A binder for the MobA-like NTP transferase domain-containing protein of Brevibacterium has to cover a chemically mixed surface. Prolines, aliphatic side chains and a tyrosine lie among charged residues and exposed backbone, on both helices and loops. The problem is to bury the nonpolar groups without stripping water from polar groups that then find no partner.

The target sequence is: MARFALIPASPVLLDGVDRLETPRLAGLRASIEDVLRTSPRWSLPVADLPPLAGLGGYGIDRGIDTRSGELLVGDDWIEAVGDLGDDERAAAESAHPGIGITLLHAHAAGVSVGALADSGDLIIPLDLSAAAGEDSPLAPVPGATAFDAAVIEALGAADVPALLDLIAGAADVHADLTLLHAALNHLGERPDRVFDLEKIVFDEDVHDVRSLCGTGRC

The starting design, a 63-residue minibinder, is: MDIRKIVYKINEIENIEEIEEIIKEIADFLDDDDDDDDDDEEEFAFLILLIFELQRLKARFAS

A model of the two together, with the target as the first chain:
Amino acid sequence: MARFALIPASPVLLDGVDRLETPRLAGLRASIEDVLRTSPRWSLPVADLPPLAGLGGYGIDRGIDTRSGELLVGDDWIEAVGDLGDDERAAAESAHPGIGITLLHAHAAGVSVGALADSGDLIIPLDLSAAAGEDSPLAPVPGATAFDAAVIEALGAADVPALLDLIAGAADVHADLTLLHAALNHLGERPDRVFDLEKIVFDEDVHDVRSLCGTGRC
Amino acid sequence: MDIRKIVYKINEIENIEEIEEIIKEIADFLDDDDDDDDDDEEEFAFLILLIFELQRLKARFAS
């Protein structure tokens, strides 16, 4: 029986990004790293990793060389980006933004992450609505709070049909369940695979986005 | 930079070029040392979150 982990893919939980990080928020990052340390190797539910993945899209010179697992910062990151060929740049630009966030957490935890075929253990970045409250990053959308609650309820019930229905509506409330969708599709290819969330490690507001970390069996 | 105006502009975005223009505006603001004040640290995390959401919205339009 393999395991899975759910983590938020918000960049503000990474070390050094939130300049006013409280001890509570630092504790959430530590919990993500502790979850990652329960396996030496994880797969993201993606067919391939881009050659570089990181925070370049945010103007932060930090990321991972995905072939070596090496952290690149500052001028080393800038040089690596500049050395990309056209195909490599297209792959990095089209990659899901949660890939780089996950790889940075995994590097801090001292574990490795690969594409879908690399491990039976799945790491699934999952972002609930950015539009659920008055102070959320995006303007509030009616129903976003209820959407987040329904996702968590369906996760706890292992209700895959309900999750698939919710995934179809995620973009309308500015949630990102695309990697959860990919993970569920992968697991559904084999009738002996399950999706059973066993523990919610945290369920906390992070800059007014409900942010979930959990572990389970798949 | 007026963050509230940017948030309301996001609701009316109709194409990828508008998204990229807003991301560039935010990135240029984050790179400017002369705009530091008492609220700069709170704004930094919020602006990073805005870029994160804009990148996800851009992927929605591209698909």

The binder lays its third helix along the site, with some help from its first. All structures here are computed, as is every verdict on whether binding rises, falls or holds; nothing is measured.

The first mutant carries I48->M, in helix 3, where the isoleucine rests against target P11, V17 and Y58. It is predicted to bind worse than the starting design. Methionine keeps V17 and Y58 and reaches target I60, but leaves P11. The compact, branched isoleucine probably fits this nonpolar patch better than a longer, more flexible chain, and it stays.

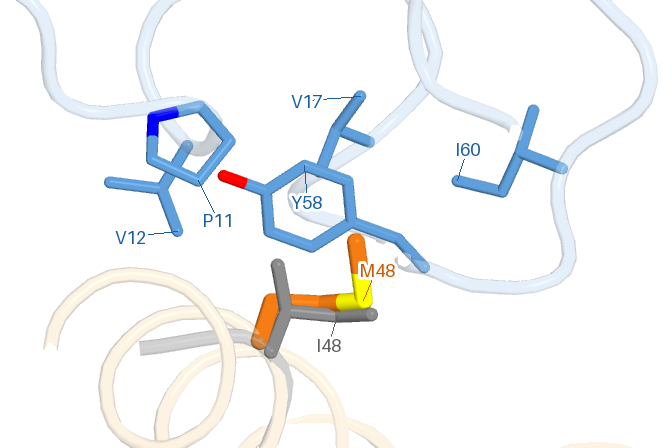
I48->M, with the old side chain in gray, the new one in orange and target P11, V12, V17, Y58 and I60 in blue. Dashes in these pictures mark polar contacts in a single prediction; some don't hold up in repeat predictions, and the text doesn't count them.

Earlier in the same helix, binder E41 lies against target R19 and L20 and forms a salt bridge with the arginine. The replacement E41->Q is predicted to leave binding about the same. Glutamine touches both residues without the salt bridge, suggesting that the charge pair adds little, as is common where water competes for the charges. The starting design is kept.

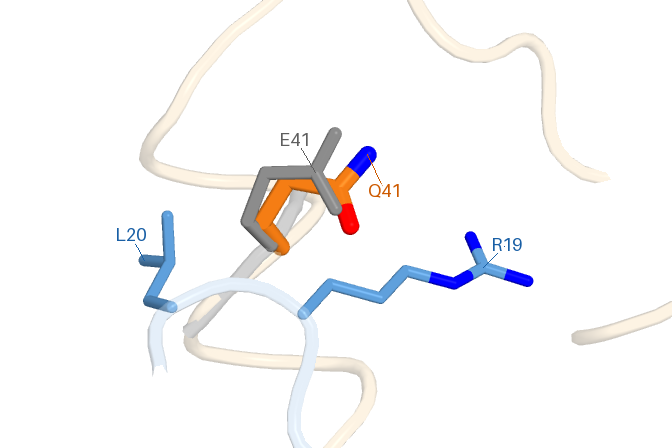
E41->Q beside target R19 and L20.

E42->S shortens the neighboring binder glutamate, which leans on target L20. This mutant matches the starting design in silico and is not adopted. Serine only grazes L20, so the original contact seems to be worth little.

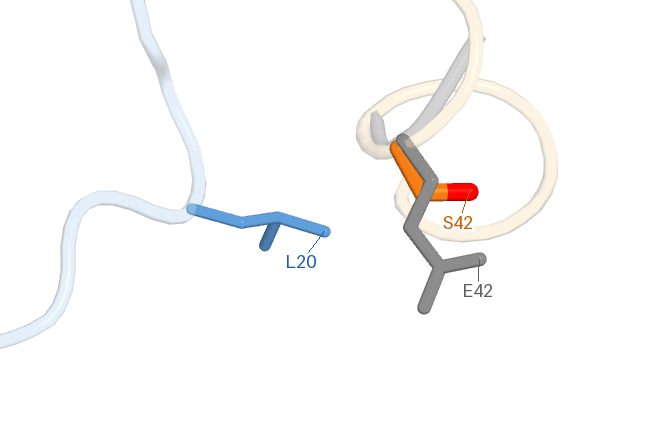
E42->S beside target L20.

E41->D keeps the charge but removes a methylene from the side chain that meets target R19 and L20. Predicted binding is essentially unchanged. Aspartate preserves the packing and the salt bridge, so this position appears tolerant of modest changes in length as well as charge. E41 remains.

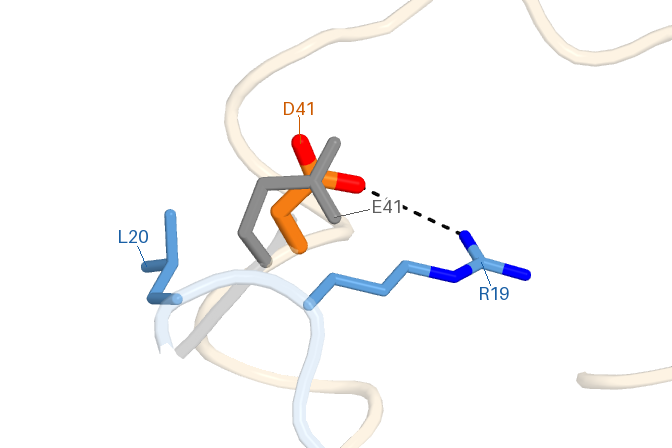
E41->D with target R19 and L20.

D33->M places a nonpolar side chain in the binder's acidic loop, where the aspartate has no lasting contact with the target. The mutant is predicted to bind better and becomes the best design so far. Methionine has no lasting contact either, but in helix 1, binder V7 gains a backbone-to-backbone hydrogen bond with target A139, and binder Y8 settles against the same alanine. The effect may be indirect, since contacts at position 33 do not explain it.

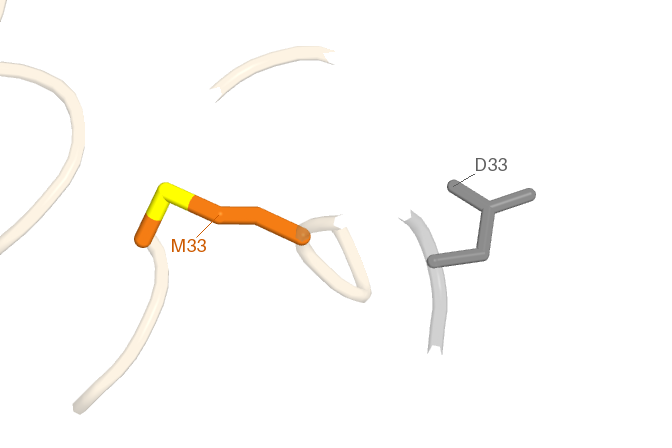
D33->M, with the old binder superimposed on the new pose and no target residue near enough to draw.

With M33 carried forward, E53->N alters a helix 3 residue that touches target A130 and L138. The replacement is predicted to weaken binding and is dropped. Asparagine reaches only L138. The binder also loses the V7 hydrogen bond to target A139, the Q55 contact with target P97 and the R56 salt bridge to target D127. The longer glutamate may help seat the binder so that these other interactions can form.

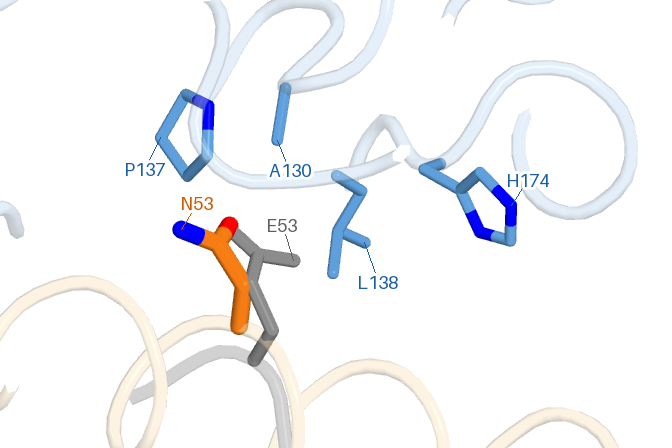
E53->N among target A130, P137, L138 and H174.

In the best design so far, R56 of helix 3 pairs with target D127, donates a hydrogen bond to the backbone of target H174 and lies against target D176. The R56->D mutant is predicted to bind far worse. It cannot be placed reliably on the target, so its contacts are unknown. Plausibly, aspartate is too short either to pack here or to turn its negative charge away from the target's aspartates. R56 is retained.

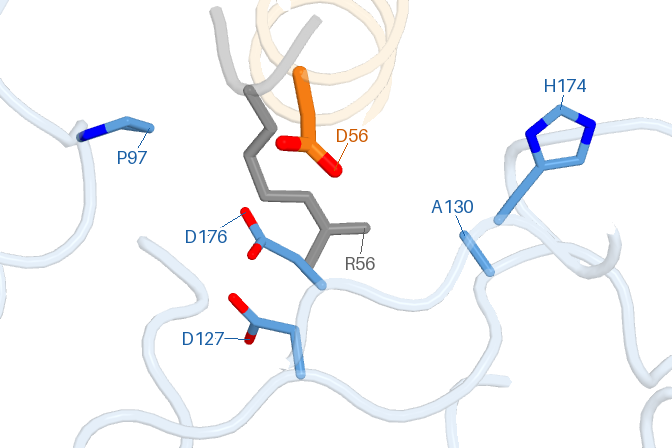
R56->D with target P97, D127, A130, H174 and D176.

Y8->W enlarges the helix 1 ring that sits on target A139. This mutant underperforms the best design so far in silico. Tryptophan still touches A139, but the adjacent binder V7 loses its hydrogen bond to that residue. The larger ring may hold the two backbones apart, and the tyrosine stays.

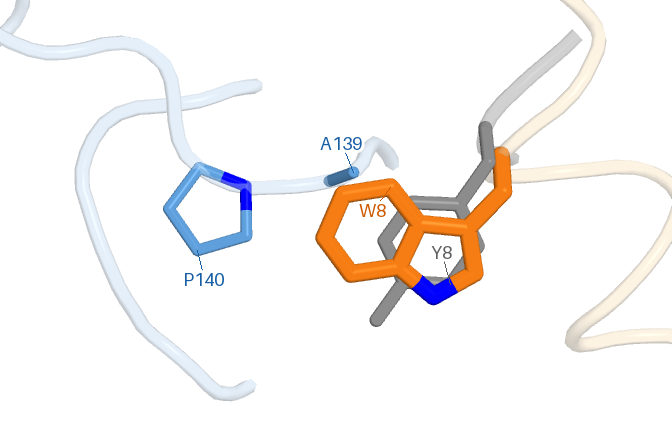
Y8->W beside target A139 and P140.

E42->F offers an aromatic ring in place of the glutamate that contacts target L20. It is predicted to weaken binding and is discarded. Phenylalanine hardly meets the leucine, so it probably adds nonpolar bulk with nowhere to bury it. The lost contact alone is an unlikely cause, because serine gives it up at no evident cost.

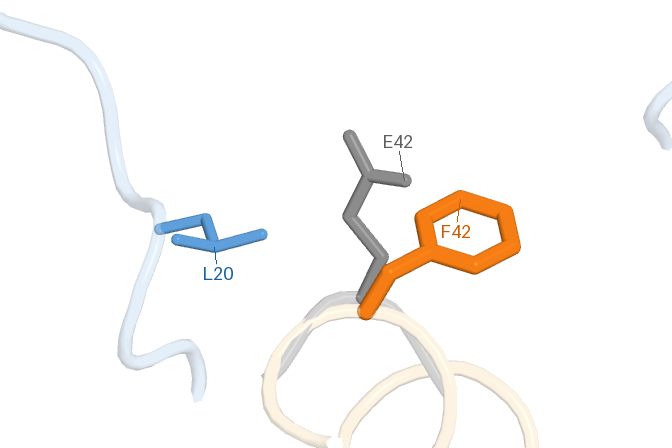
E42->F beside target L20.

Near the end of helix 3, A59->Y replaces a methyl group that only brushes target P97. The mutant outperforms the best design so far in silico and takes its place. Tyrosine spreads over target A95, H96 and P97. Aromatic rings stack well against proline and histidine, and the gain likely comes from covering surface that alanine cannot reach.

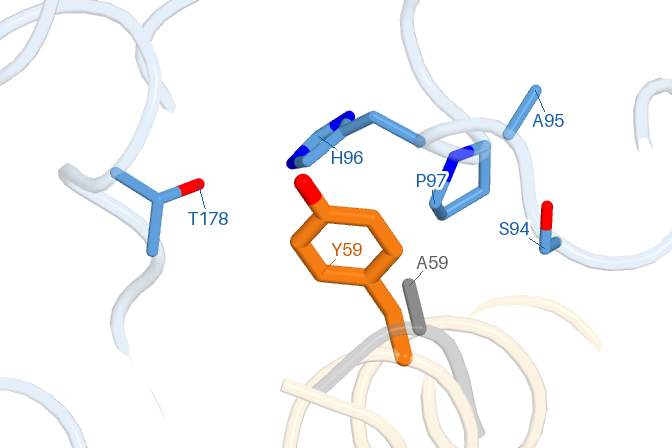
A59->Y with target S94, A95, H96, P97 and T178.

On the design containing M33 and Y59, L30->F changes a helix 2 leucine at the fringe of target Y58. Predicted binding holds steady. Phenylalanine remains just as marginal to Y58, while binder F46 loses contact with target P137. The extra bulk apparently builds no useful interface, and L30 is kept.

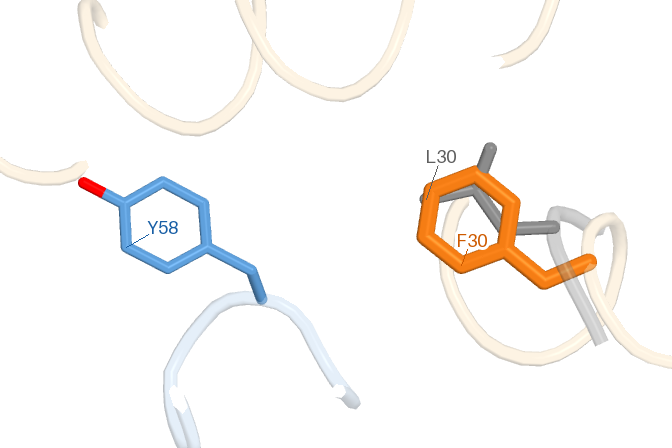
L30->F near target Y58.

Y59->F removes the hydroxyl from the binder ring that covers target A95, H96 and P97. The mutant is predicted to bind about as well as the best design so far. Phenylalanine covers the same residues, which points to the ring as the useful part of the tyrosine. Y59 is carried on.

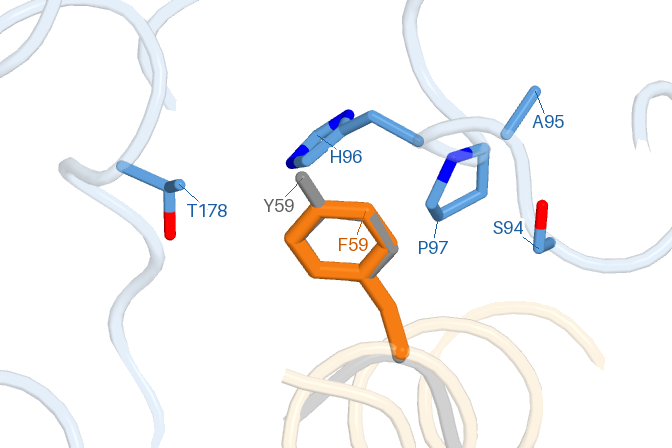
Y59->F with target S94, A95, H96, P97 and T178.

In the binder's acidic loop, D35 forms a salt bridge with target R19. D35->S makes no appreciable difference in silico and is not adopted. Serine scarcely reaches the arginine, so this charge pair also looks dispensable, perhaps because binder E41 still offers R19 a partner.

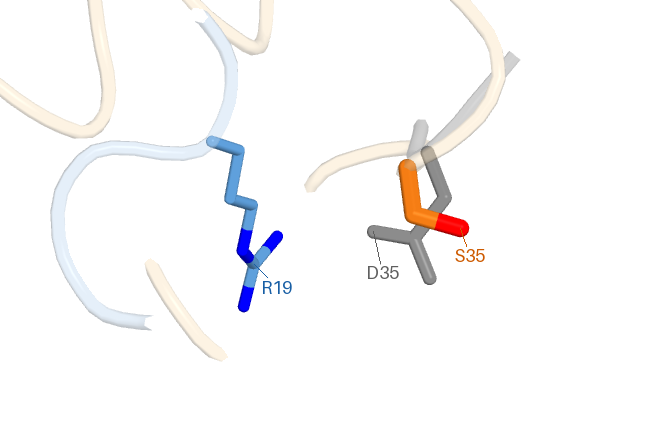
D35->S near target R19.

I48->F puts a ring where the binder's isoleucine meets target P11, V17 and Y58. The mutant is predicted to bind worse, so I48 stays. Like methionine, phenylalanine trades P11 for target I60, and a new contact between binder A45 and target H207 does not compensate. Together the two replacements suggest that shape, including the fit against P11, matters more here than hydrophobic size.

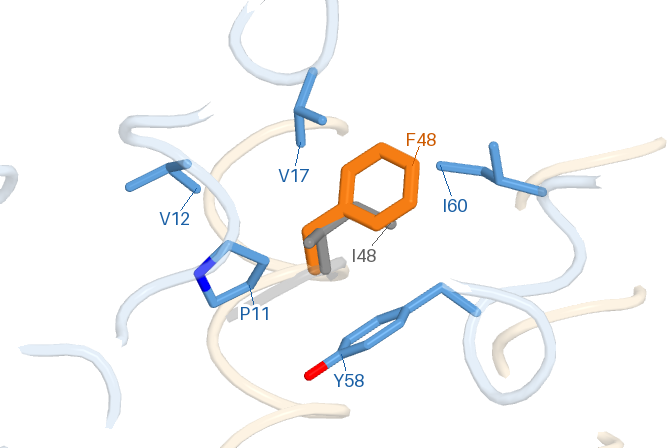
I48->F among target P11, V12, V17, Y58 and I60.

R56->E reverses the charge of the binder arginine, which in the best design so far bonds to the backbone of target H174 and touches D176, but no longer pairs with D127. The replacement is predicted to preserve binding. Glutamate lies against target H96, P97, D127 and D176, close to the like charges of both aspartates. Binder F52 gains contact with target P97 and I101, and binder Q55 moves its hydrogen bond from the backbone of target G57 to Y58. Meanwhile, binder E42 and I48 let go of target L20 and V17, respectively. Being longer than aspartate, glutamate may allow enough new packing to offset the repulsion. With no net gain, R56 is kept.

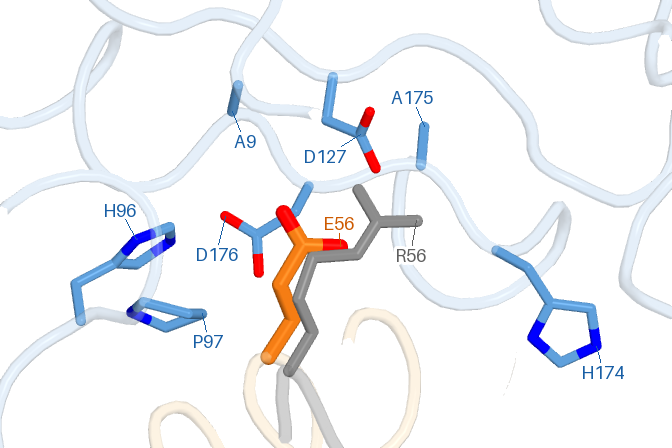
R56->E with target A9, H96, P97, D127, H174, A175 and D176.

R56->W substitutes a broad, rigid ring for the same arginine at target H174 and D176. This mutant underperforms in silico and is set aside. Tryptophan contacts target A171, H174, A175 and D176 and forms a hydrogen bond with D176, while binder I48 picks up target V12. These contacts do not account for the result, although a rigid ring may suit this polar spot less well than a flexible chain.

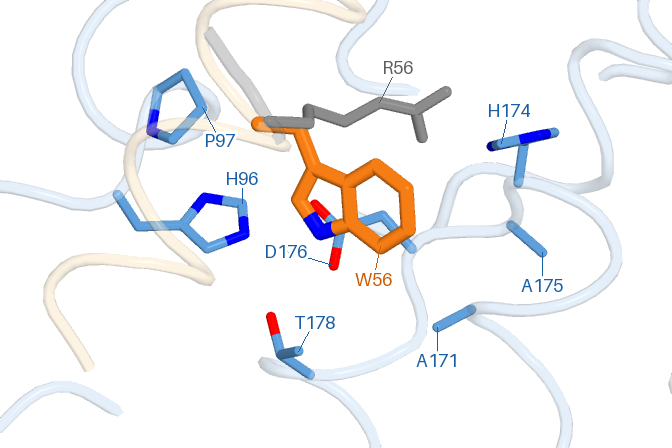
R56->W with target H96, P97, A171, H174, A175, D176 and T178.

The best design overall combines D33->M and A59->Y. It is predicted to bind far better than the starting design, and its interface is modelled with confidence.

Its sequence is: MDIRKIVYKINEIENIEEIEEIIKEIADFLDDMDDDDDDDEEEFAFLILLIFELQRLKYRFAS

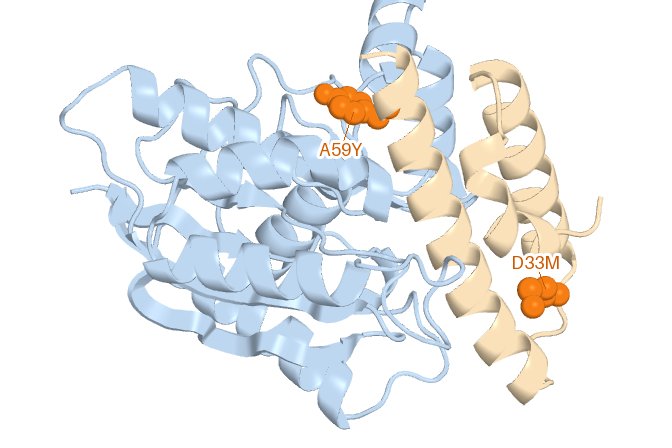
The whole final complex, with the target in pale blue, the binder in pale orange and binder M33 and Y59 as orange spheres.

For this target, the predictions favor a helix with a closely fitted nonpolar face. Binder I48, L49, I51 and F52 cover the region around target P11, V12 and Y58. Of these, only position 48 is tested, and it prefers isoleucine to methionine or phenylalanine. Binder position 59 favors an aromatic ring, tyrosine or phenylalanine, over target A95, H96 and P97. Position 53 does better with glutamate than asparagine, and position 56 accepts the flexible, charged arginine or glutamate, while tryptophan and especially aspartate are to be avoided.

Outside that helix, the predictions favor tyrosine over tryptophan at binder position 8, alongside the backbone hydrogen bond from binder V7 to target A139, and methionine over aspartate at position 33, for reasons that remain unclear. Binder positions 35, 41 and 42, facing target R19 and L20, each tolerate the polar replacements tried, but phenylalanine at 42 is disfavored. Added bulk at the interface is predicted to pay off where a small residue leaves nearby target surface uncovered, and to cost where the existing side chain already fits.